Our target is a lipocalin-like domain-containing protein.

Here is its sequence: MKKITILFLFLATLLSCSSNDISTSKDYQEKWQLTQMTGRMANSETTGSNMEWQEFYLLNANGTFTKSREKNKVVTQISGTYRLVNSSNGNILQFTYSSESEIIGSCSSLLKEEMYFQSENIFFSNWQQCDGPGLKYEKEY

And here is the minibinder we start from: DEEERRRRIRRLMREAEREKRRLERAARRFFRRYNPPGLQERFRRWLFSSEQFEDRVRNGDDLTLEEREELARILIRSRRRARRRLEEAAREQ

A model of the two together, with the target as the first chain:
Amino acid sequence: MKKITILFLFLATLLSCSSNDISTSKDYQEKWQLTQMTGRMANSETTGSNMEWQEFYLLNANGTFTKSREKNKVVTQISGTYRLVNSSNGNILQFTYSSESEIIGSCSSLLKEEMYFQSENIFFSNWQQCDGPGLKYEKEY
Amino acid sequence: DEEERRRRIRRLMREAEREKRRLERAARRFFRRYNPPGLQERFRRWLFSSEQFEDRVRNGDDLTLEEREELARILIRSRRRARRRLEEAAREQ
């Protein structure tokens, strides 16, 4: 029993080391969490569990991302690439998708979402410009 | 056909500028009389996003002319709707 336990612990350590090499790019992720939804112009803000869905982006150091939305206990995920696009008023964060998805919130059919920064830790979706909800995201890590 | 599309885009962007000025006037009238907590800041953020959207239409090097025309039309409708909502809200005050 003691010899089997020691061997099992040793194997777990080796697997952890291999996983560390593979997951290094994920160790430099940024997570952006949806924290507020806004409807029409008047007093329509929702936060926390009162929001129609829960949502976040995971941004990887290699320029890829994953978007995850939970609505009615169903989780939908899609991935793509991101980049910063220069603007006269500051940088815009652009997400580009490889395929259509019901969770893409965009003003156009271009499979792209664009976000504008309020600060280093807050950005908003531009989907509101075409009758989408106001979506505020905050950096968790 | 390409030059004709460029002319249409220029006309649309002039209309977008006119709608922005109308929207700003409506906002000044509304917020002069009614300024609930946080609403003016939400409007400023929305307007900033509208200006960024406009800059993308004018200067986006990744956009085709067809895409720019589509986005220009969206920009105009967006500003008109925001203005009408402010005007409607002002009547309810």

Every structure and every change in binding we discuss is computed by a model, and none is measured.

Our first trial swaps in D55N and R85D, which leaves predicted binding about the same. On binder helix 2, D55 hydrogen-bonds to the target's S87 and S88, while asparagine bonds only to S88. On helix 3, aspartate turns a like-charge encounter with target R40 into a salt bridge. Perhaps loss and gain cancel. The starting design remains the parent, our best so far.

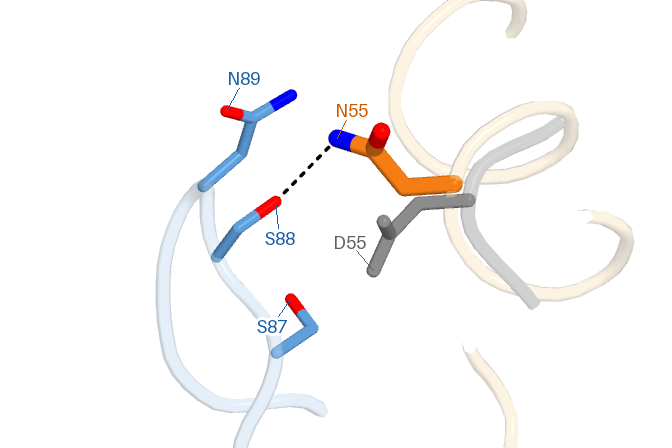
Here is D55N beside target S87, S88 and N89, with the old side chain gray, the new one orange and the target's residues blue. Here and below, any dashes link polar atoms that lie close in one sampled model; the description keeps to bonds found in a majority of the models.

Next comes I74S, and the computed verdict is destabilizing for binding. This helix 3 isoleucine rests against the target's C107, whereas serine only grazes C107, Q129 and C130. A small polar group probably cannot supply the same nonpolar surface. We keep isoleucine.

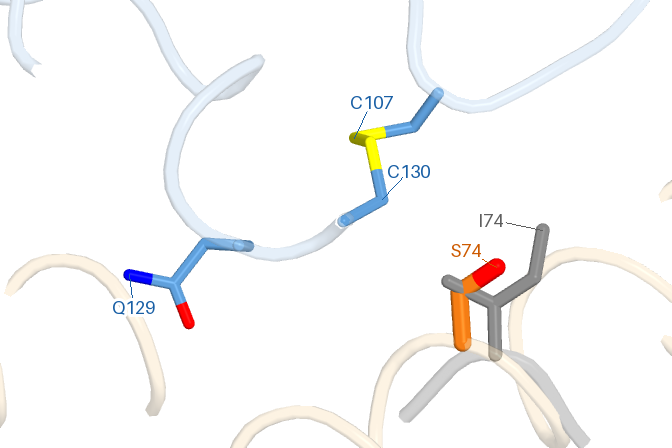
We see I74S with target C107, Q129 and C130.

The binder with R42H roughly matches the parent in predicted binding. From helix 2, arginine forms a salt bridge with target E45 and hydrogen bonds to the target backbone at R40 and M41. Histidine retains only the packing against target T38, so those polar links seem to add little overall. The parent stays.

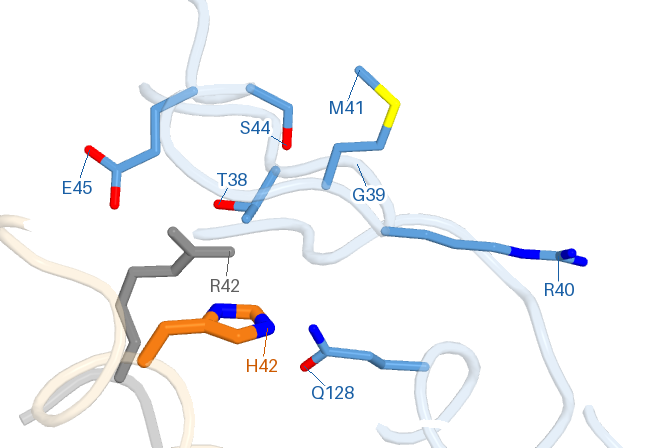
R42H appears among target T38, R40, M41 and E45.

Carrying F48L and D62T, the modelled complex appears far less stable than the parent's. On helix 2, F48 lies against target N89 and Y116, while leucine just brushes N89. In the binder's loop, threonine gives up D62's salt bridges to target R83 and K112, although binder D61 picks up R83. The lost ring, the lost charge or both could be responsible, and we keep neither replacement.

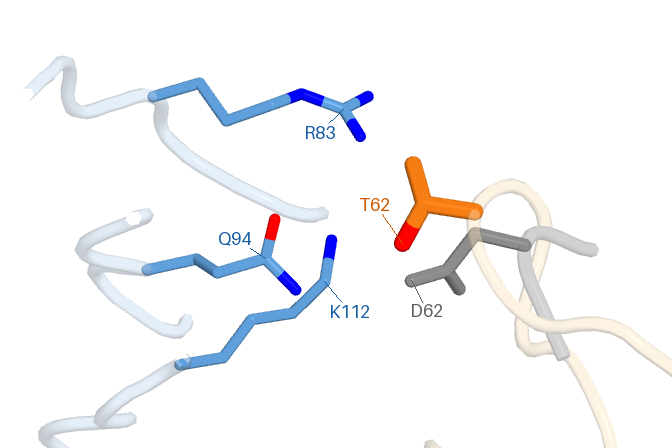
This is D62T facing target R83, Q94 and K112.

Once D55N and L71N are introduced, the predicted interaction weakens. This time N55 makes none of the aspartate's hydrogen bonds to the target's serines. On helix 3, L71 only skims target S108, and asparagine finds no lasting partner. D55N has now appeared in two pairs with different outcomes, so its own cost is unclear. We discard this pair.

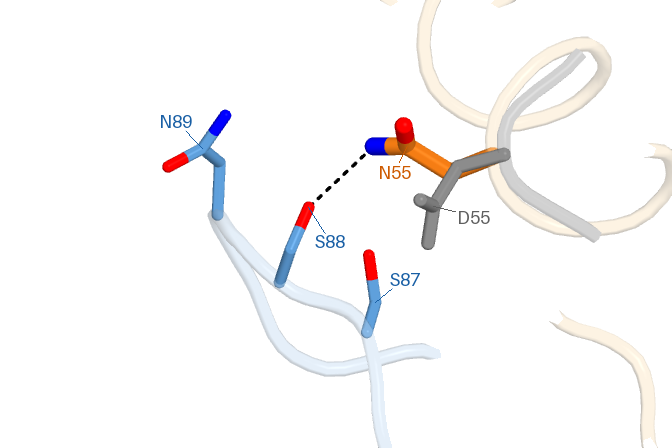
D55N is drawn with target S87, S88 and N89.

Swapping in D55E, L71E and I74V is expected to leave a far weaker binder. The longer E55 still bonds to target S88 but merely leans on S87. E71 hardly reaches target S108 and L110, and V74 loses most of the contact with target C107. That echoes I74S, though we cannot divide the blame among the three. The parent is unchanged.

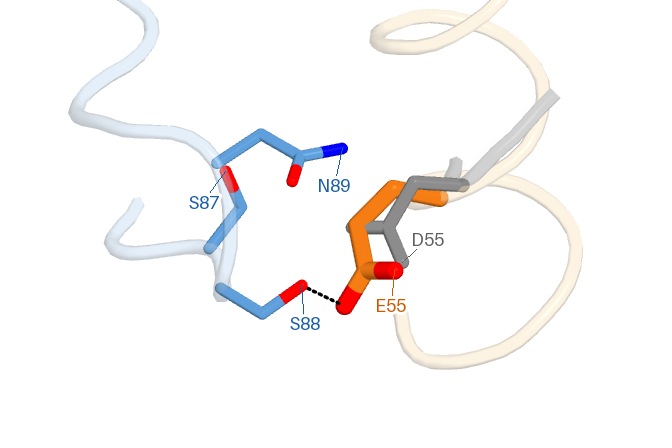
Here D55E sits beside target S87, S88 and N89.

For E67Q, the computed verdict is roughly neutral. Glutamate and glutamine at this helix 3 position both lie against target L110, which suggests that shape matters more there than charge. Binder D62 also loses its salt bridge to target K112, at no evident cost. We stay with the parent.

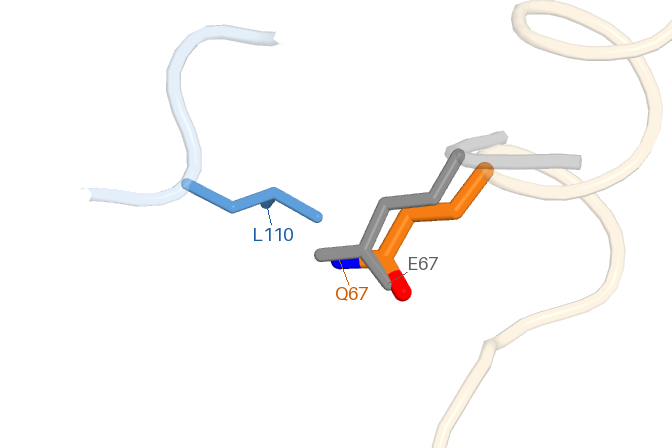
E67Q is shown next to target L110.

The binder with R45K, F53M and R81E is predicted to underperform the parent. On helix 2, K45 loses a backbone hydrogen bond to target Y116 and most of the contact with F124, while M53 keeps target Q129 but lets go of C107. On helix 3, E81 puts a negative charge beside target D131, where arginine made a salt bridge. Repulsion is a plausible contributor, though it is not isolated here. We drop all three.

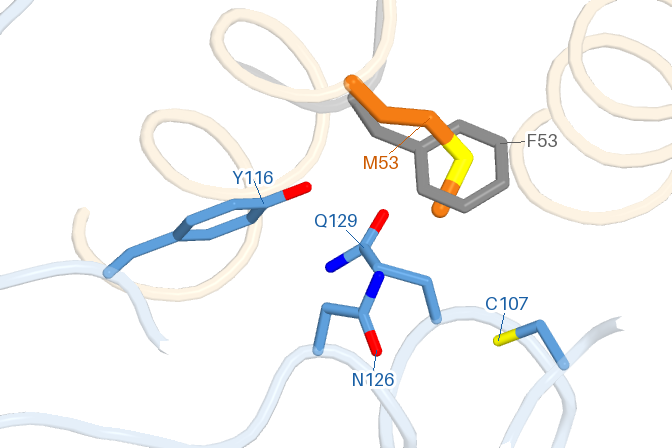
We see F53M with target C107, Y116, N126 and Q129.

With S50K, R81L and R85P, the computed complex appears far less stable than the parent's. In the parent, S50 on helix 2 grazes target Q129, R81 pairs with target D131, and R85 lies along target R40. The variant cannot be placed reliably, so we have no new contacts to read. Leucine cannot form a salt bridge and proline tends to disrupt helices, but these are only possible causes. None is kept.

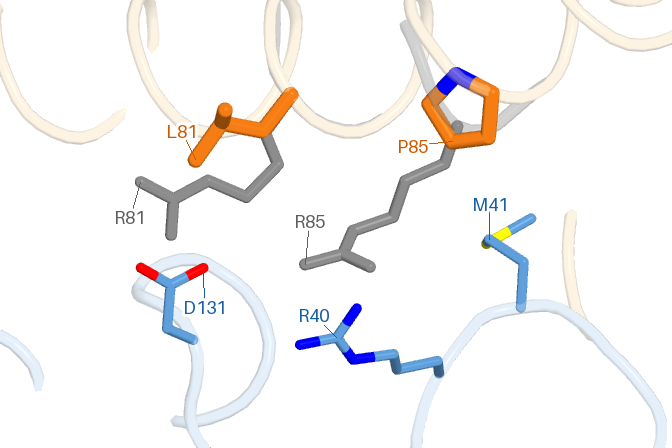
R85P and R81L appear near target R40, M41 and D131, with the variant laid onto the parent's pose.

Once Q52R and R81I go in, the modelled interaction weakens sharply. On helix 2, Q52 bonds to target S87 and touches N89 and I92; arginine instead lies against target N89 and Y116. I81 abandons target D131 and makes no stable contact. Every variant lacking R81 has fared worse, which hints that its salt bridge matters, although it is never replaced alone. We keep the parent.

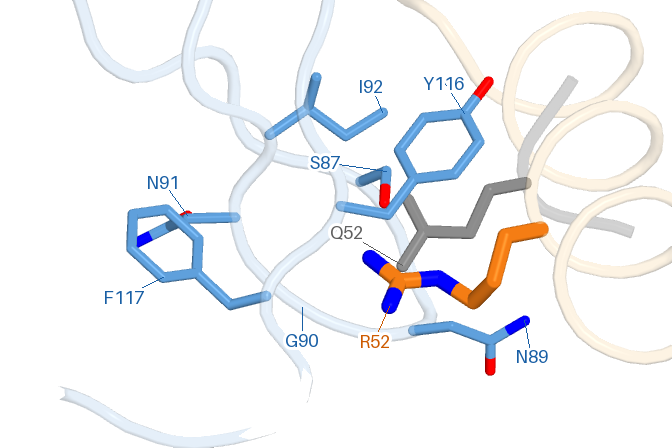
This is Q52R among target S87, N89, I92 and Y116.

Swapping in D55R alone leaves a weaker predicted binder. Arginine loses the hydrogen bonds to target S87 and S88, and nearby binder Q52 loses its hold on target S87 and N89. A short hydrogen-bond acceptor probably suits these serines better than a long, positive donor. Aspartate stays.

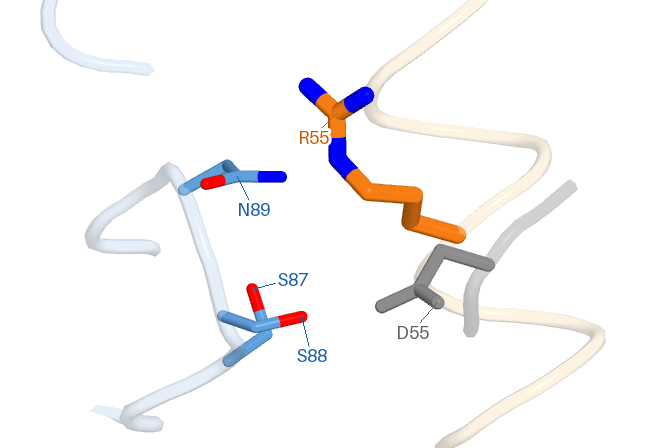
D55R is drawn beside target S87, S88 and N89.

Now take I74A with S78M: the computed verdict is strongly destabilizing. In the parent's helix 3, I74 meets target C107, and S78 hydrogen-bonds to both the backbone and side chain of target Q129. The variant has no trustworthy placement, so we can only infer that alanine removes packing while methionine puts bulk where a hydroxyl fitted. We set both aside.

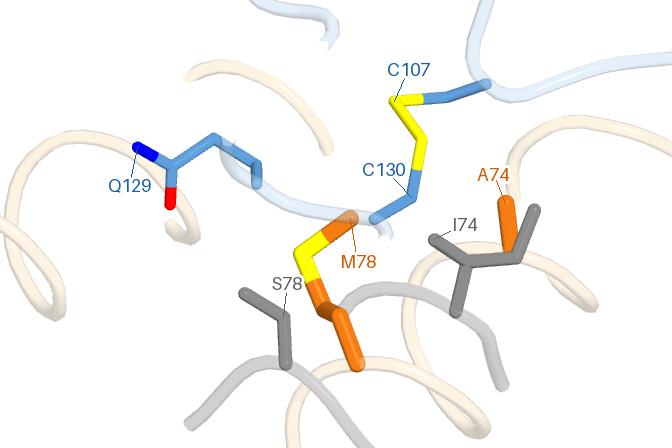
S78M and I74A appear near target C107, Q129 and C130, with the variant overlaid on the parent's pose.

The binder with just S78Q falls far below the parent in predicted binding. Glutamine touches target Q129 and C130 and bonds to D131, but serine's hydrogen bonds to Q129 vanish, and binder R81 stops packing against target D131. This site seems to need a short polar side chain, so we retain serine.

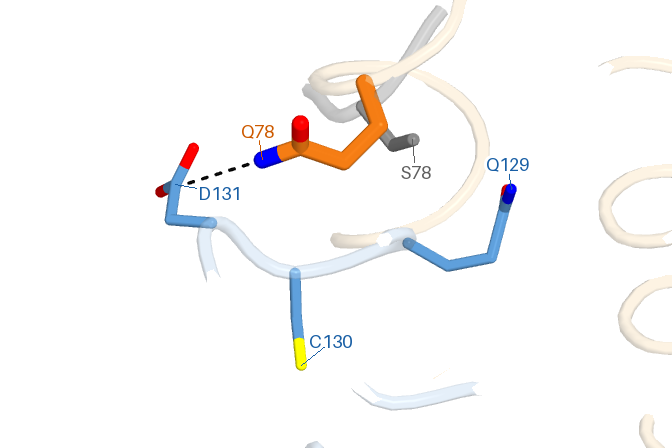
Here is S78Q with target Q129, C130 and D131.

Carrying Q52M, the modelled complex appears more stable than the parent's. Methionine gives up the hydrogen bond to target S87, keeps target N89 and I92, and adds G90 and Y116. Binder S49 also gains a hydrogen bond to target Q129. A flexible nonpolar chain probably suits the surface formed by the target's isoleucine and tyrosine. This design becomes the parent.

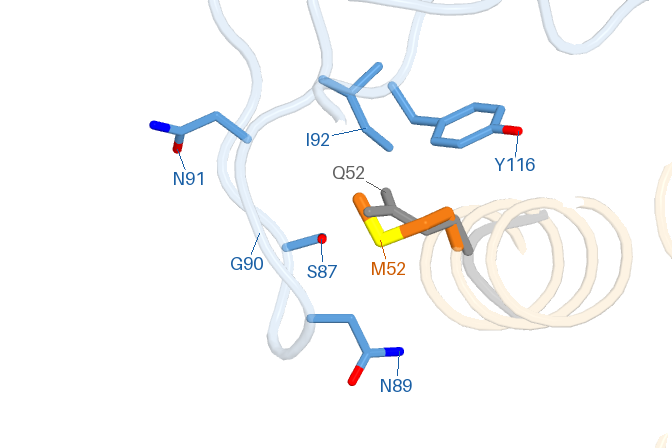
We see Q52M among target S87, N89, G90, I92 and Y116.

Once M52S is introduced, the predicted interaction weakens. Serine scarcely reaches target N89 and I92, and loses G90 and Y116 altogether. That supports the idea that this position needs enough nonpolar length to cover the patch. Methionine stays.

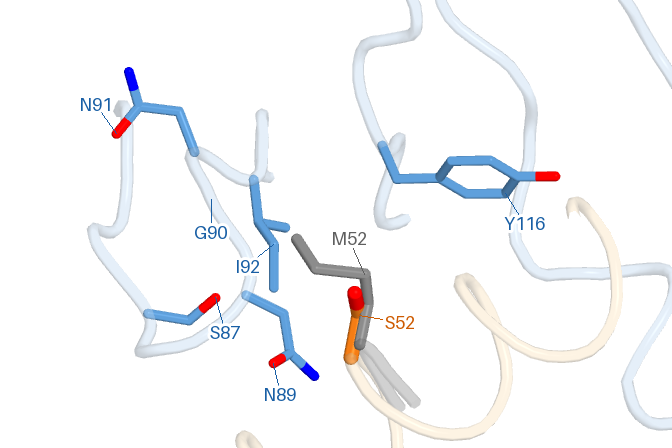
M52S is shown with target N89, G90, I92 and Y116.

Swapping in G38E and S49V, both on helix 2, is expected to give a stronger binder. Position 38 has no persistent target contact before or after. At 49, valine trades serine's hydrogen bond for packing against target Q129, keeps Y116 and adds F124. Binder F48 gains target F117 and Q118, while binder W46 loses target Q129. Nonpolar packing is the visible explanation, but replacing glycine may also steady the helix. Both replacements enter the parent.

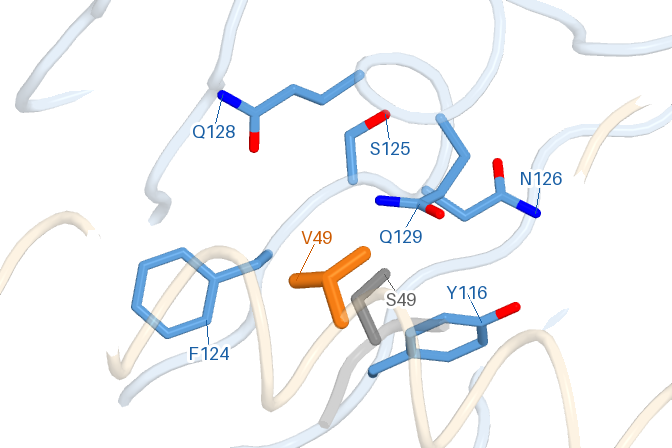
This is S49V facing target Y116, F124 and Q129.

For R42Q, R45N and W46Y together, the computed verdict is stabilizing for binding. All three sit on helix 2. Q42 exchanges a bond to the backbone of target M41 for contact with T38. N45 keeps target F124 and bonds to Q118, giving up arginine's links to target Q36 and E45. It also removes a positive charge near target K136, which now pairs with binder E41. Y46 touches target Q128, as tryptophan did, and also Q129. We cannot credit any one replacement, and all three go forward.

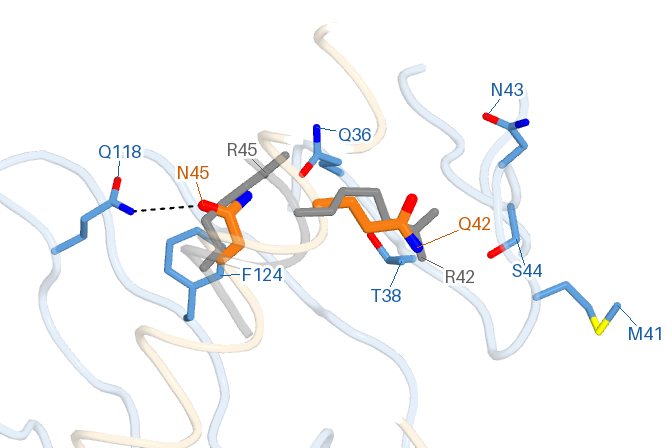
R42Q and R45N appear with target Q36, T38, M41, Q118 and F124.

That gives us our best design, with G38E, R42Q, R45N, W46Y, S49V and Q52M. It has a confidently modelled interface and is predicted to bind far better than the start.

Here is its sequence: DEEERRRRIRRLMREAEREKRRLERAARRFFRRYNPPELQEQFRNYLFVSEMFEDRVRNGDDLTLEEREELARILIRSRRRARRRLEEAAREQ

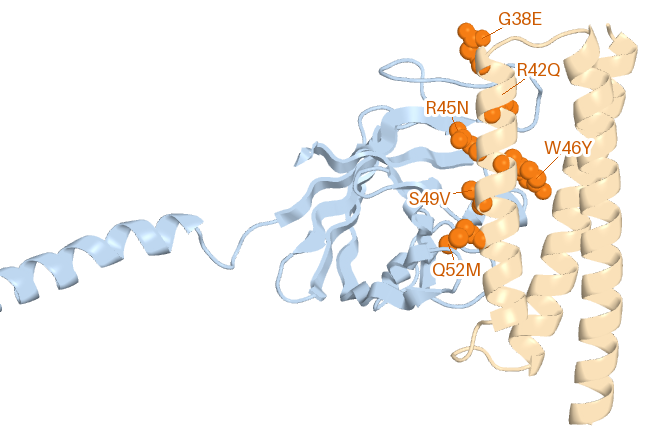
In the whole final complex, the target is pale blue, the binder pale orange, and side chains that differ from the start are orange spheres.

So what does this target want? The predictions favor a nonpolar face on binder helix 2, where F48, V49, M52 and F53 surround target Y116 and extend to I92, F124 and C107. Methionine at 52 has the most direct support. On helix 3, they favor isoleucine at 74, near the target's cysteines, and a small serine at 78 bonding to target Q129.

Around that core, they favor binder D55 beside target S87 and S88. Less certainly, since the evidence comes from combined replacements, they favor binder R81 opposite target D131, binder D62 opposite target R83, neutral amides at binder 42 and 45, and tyrosine at 46. Binder positions 42 and 67 appear to tolerate losing their charge. What the predictions advise against is shrinking 52 or 74, enlarging 78, and reversing the charge at 55 or, probably, at 81.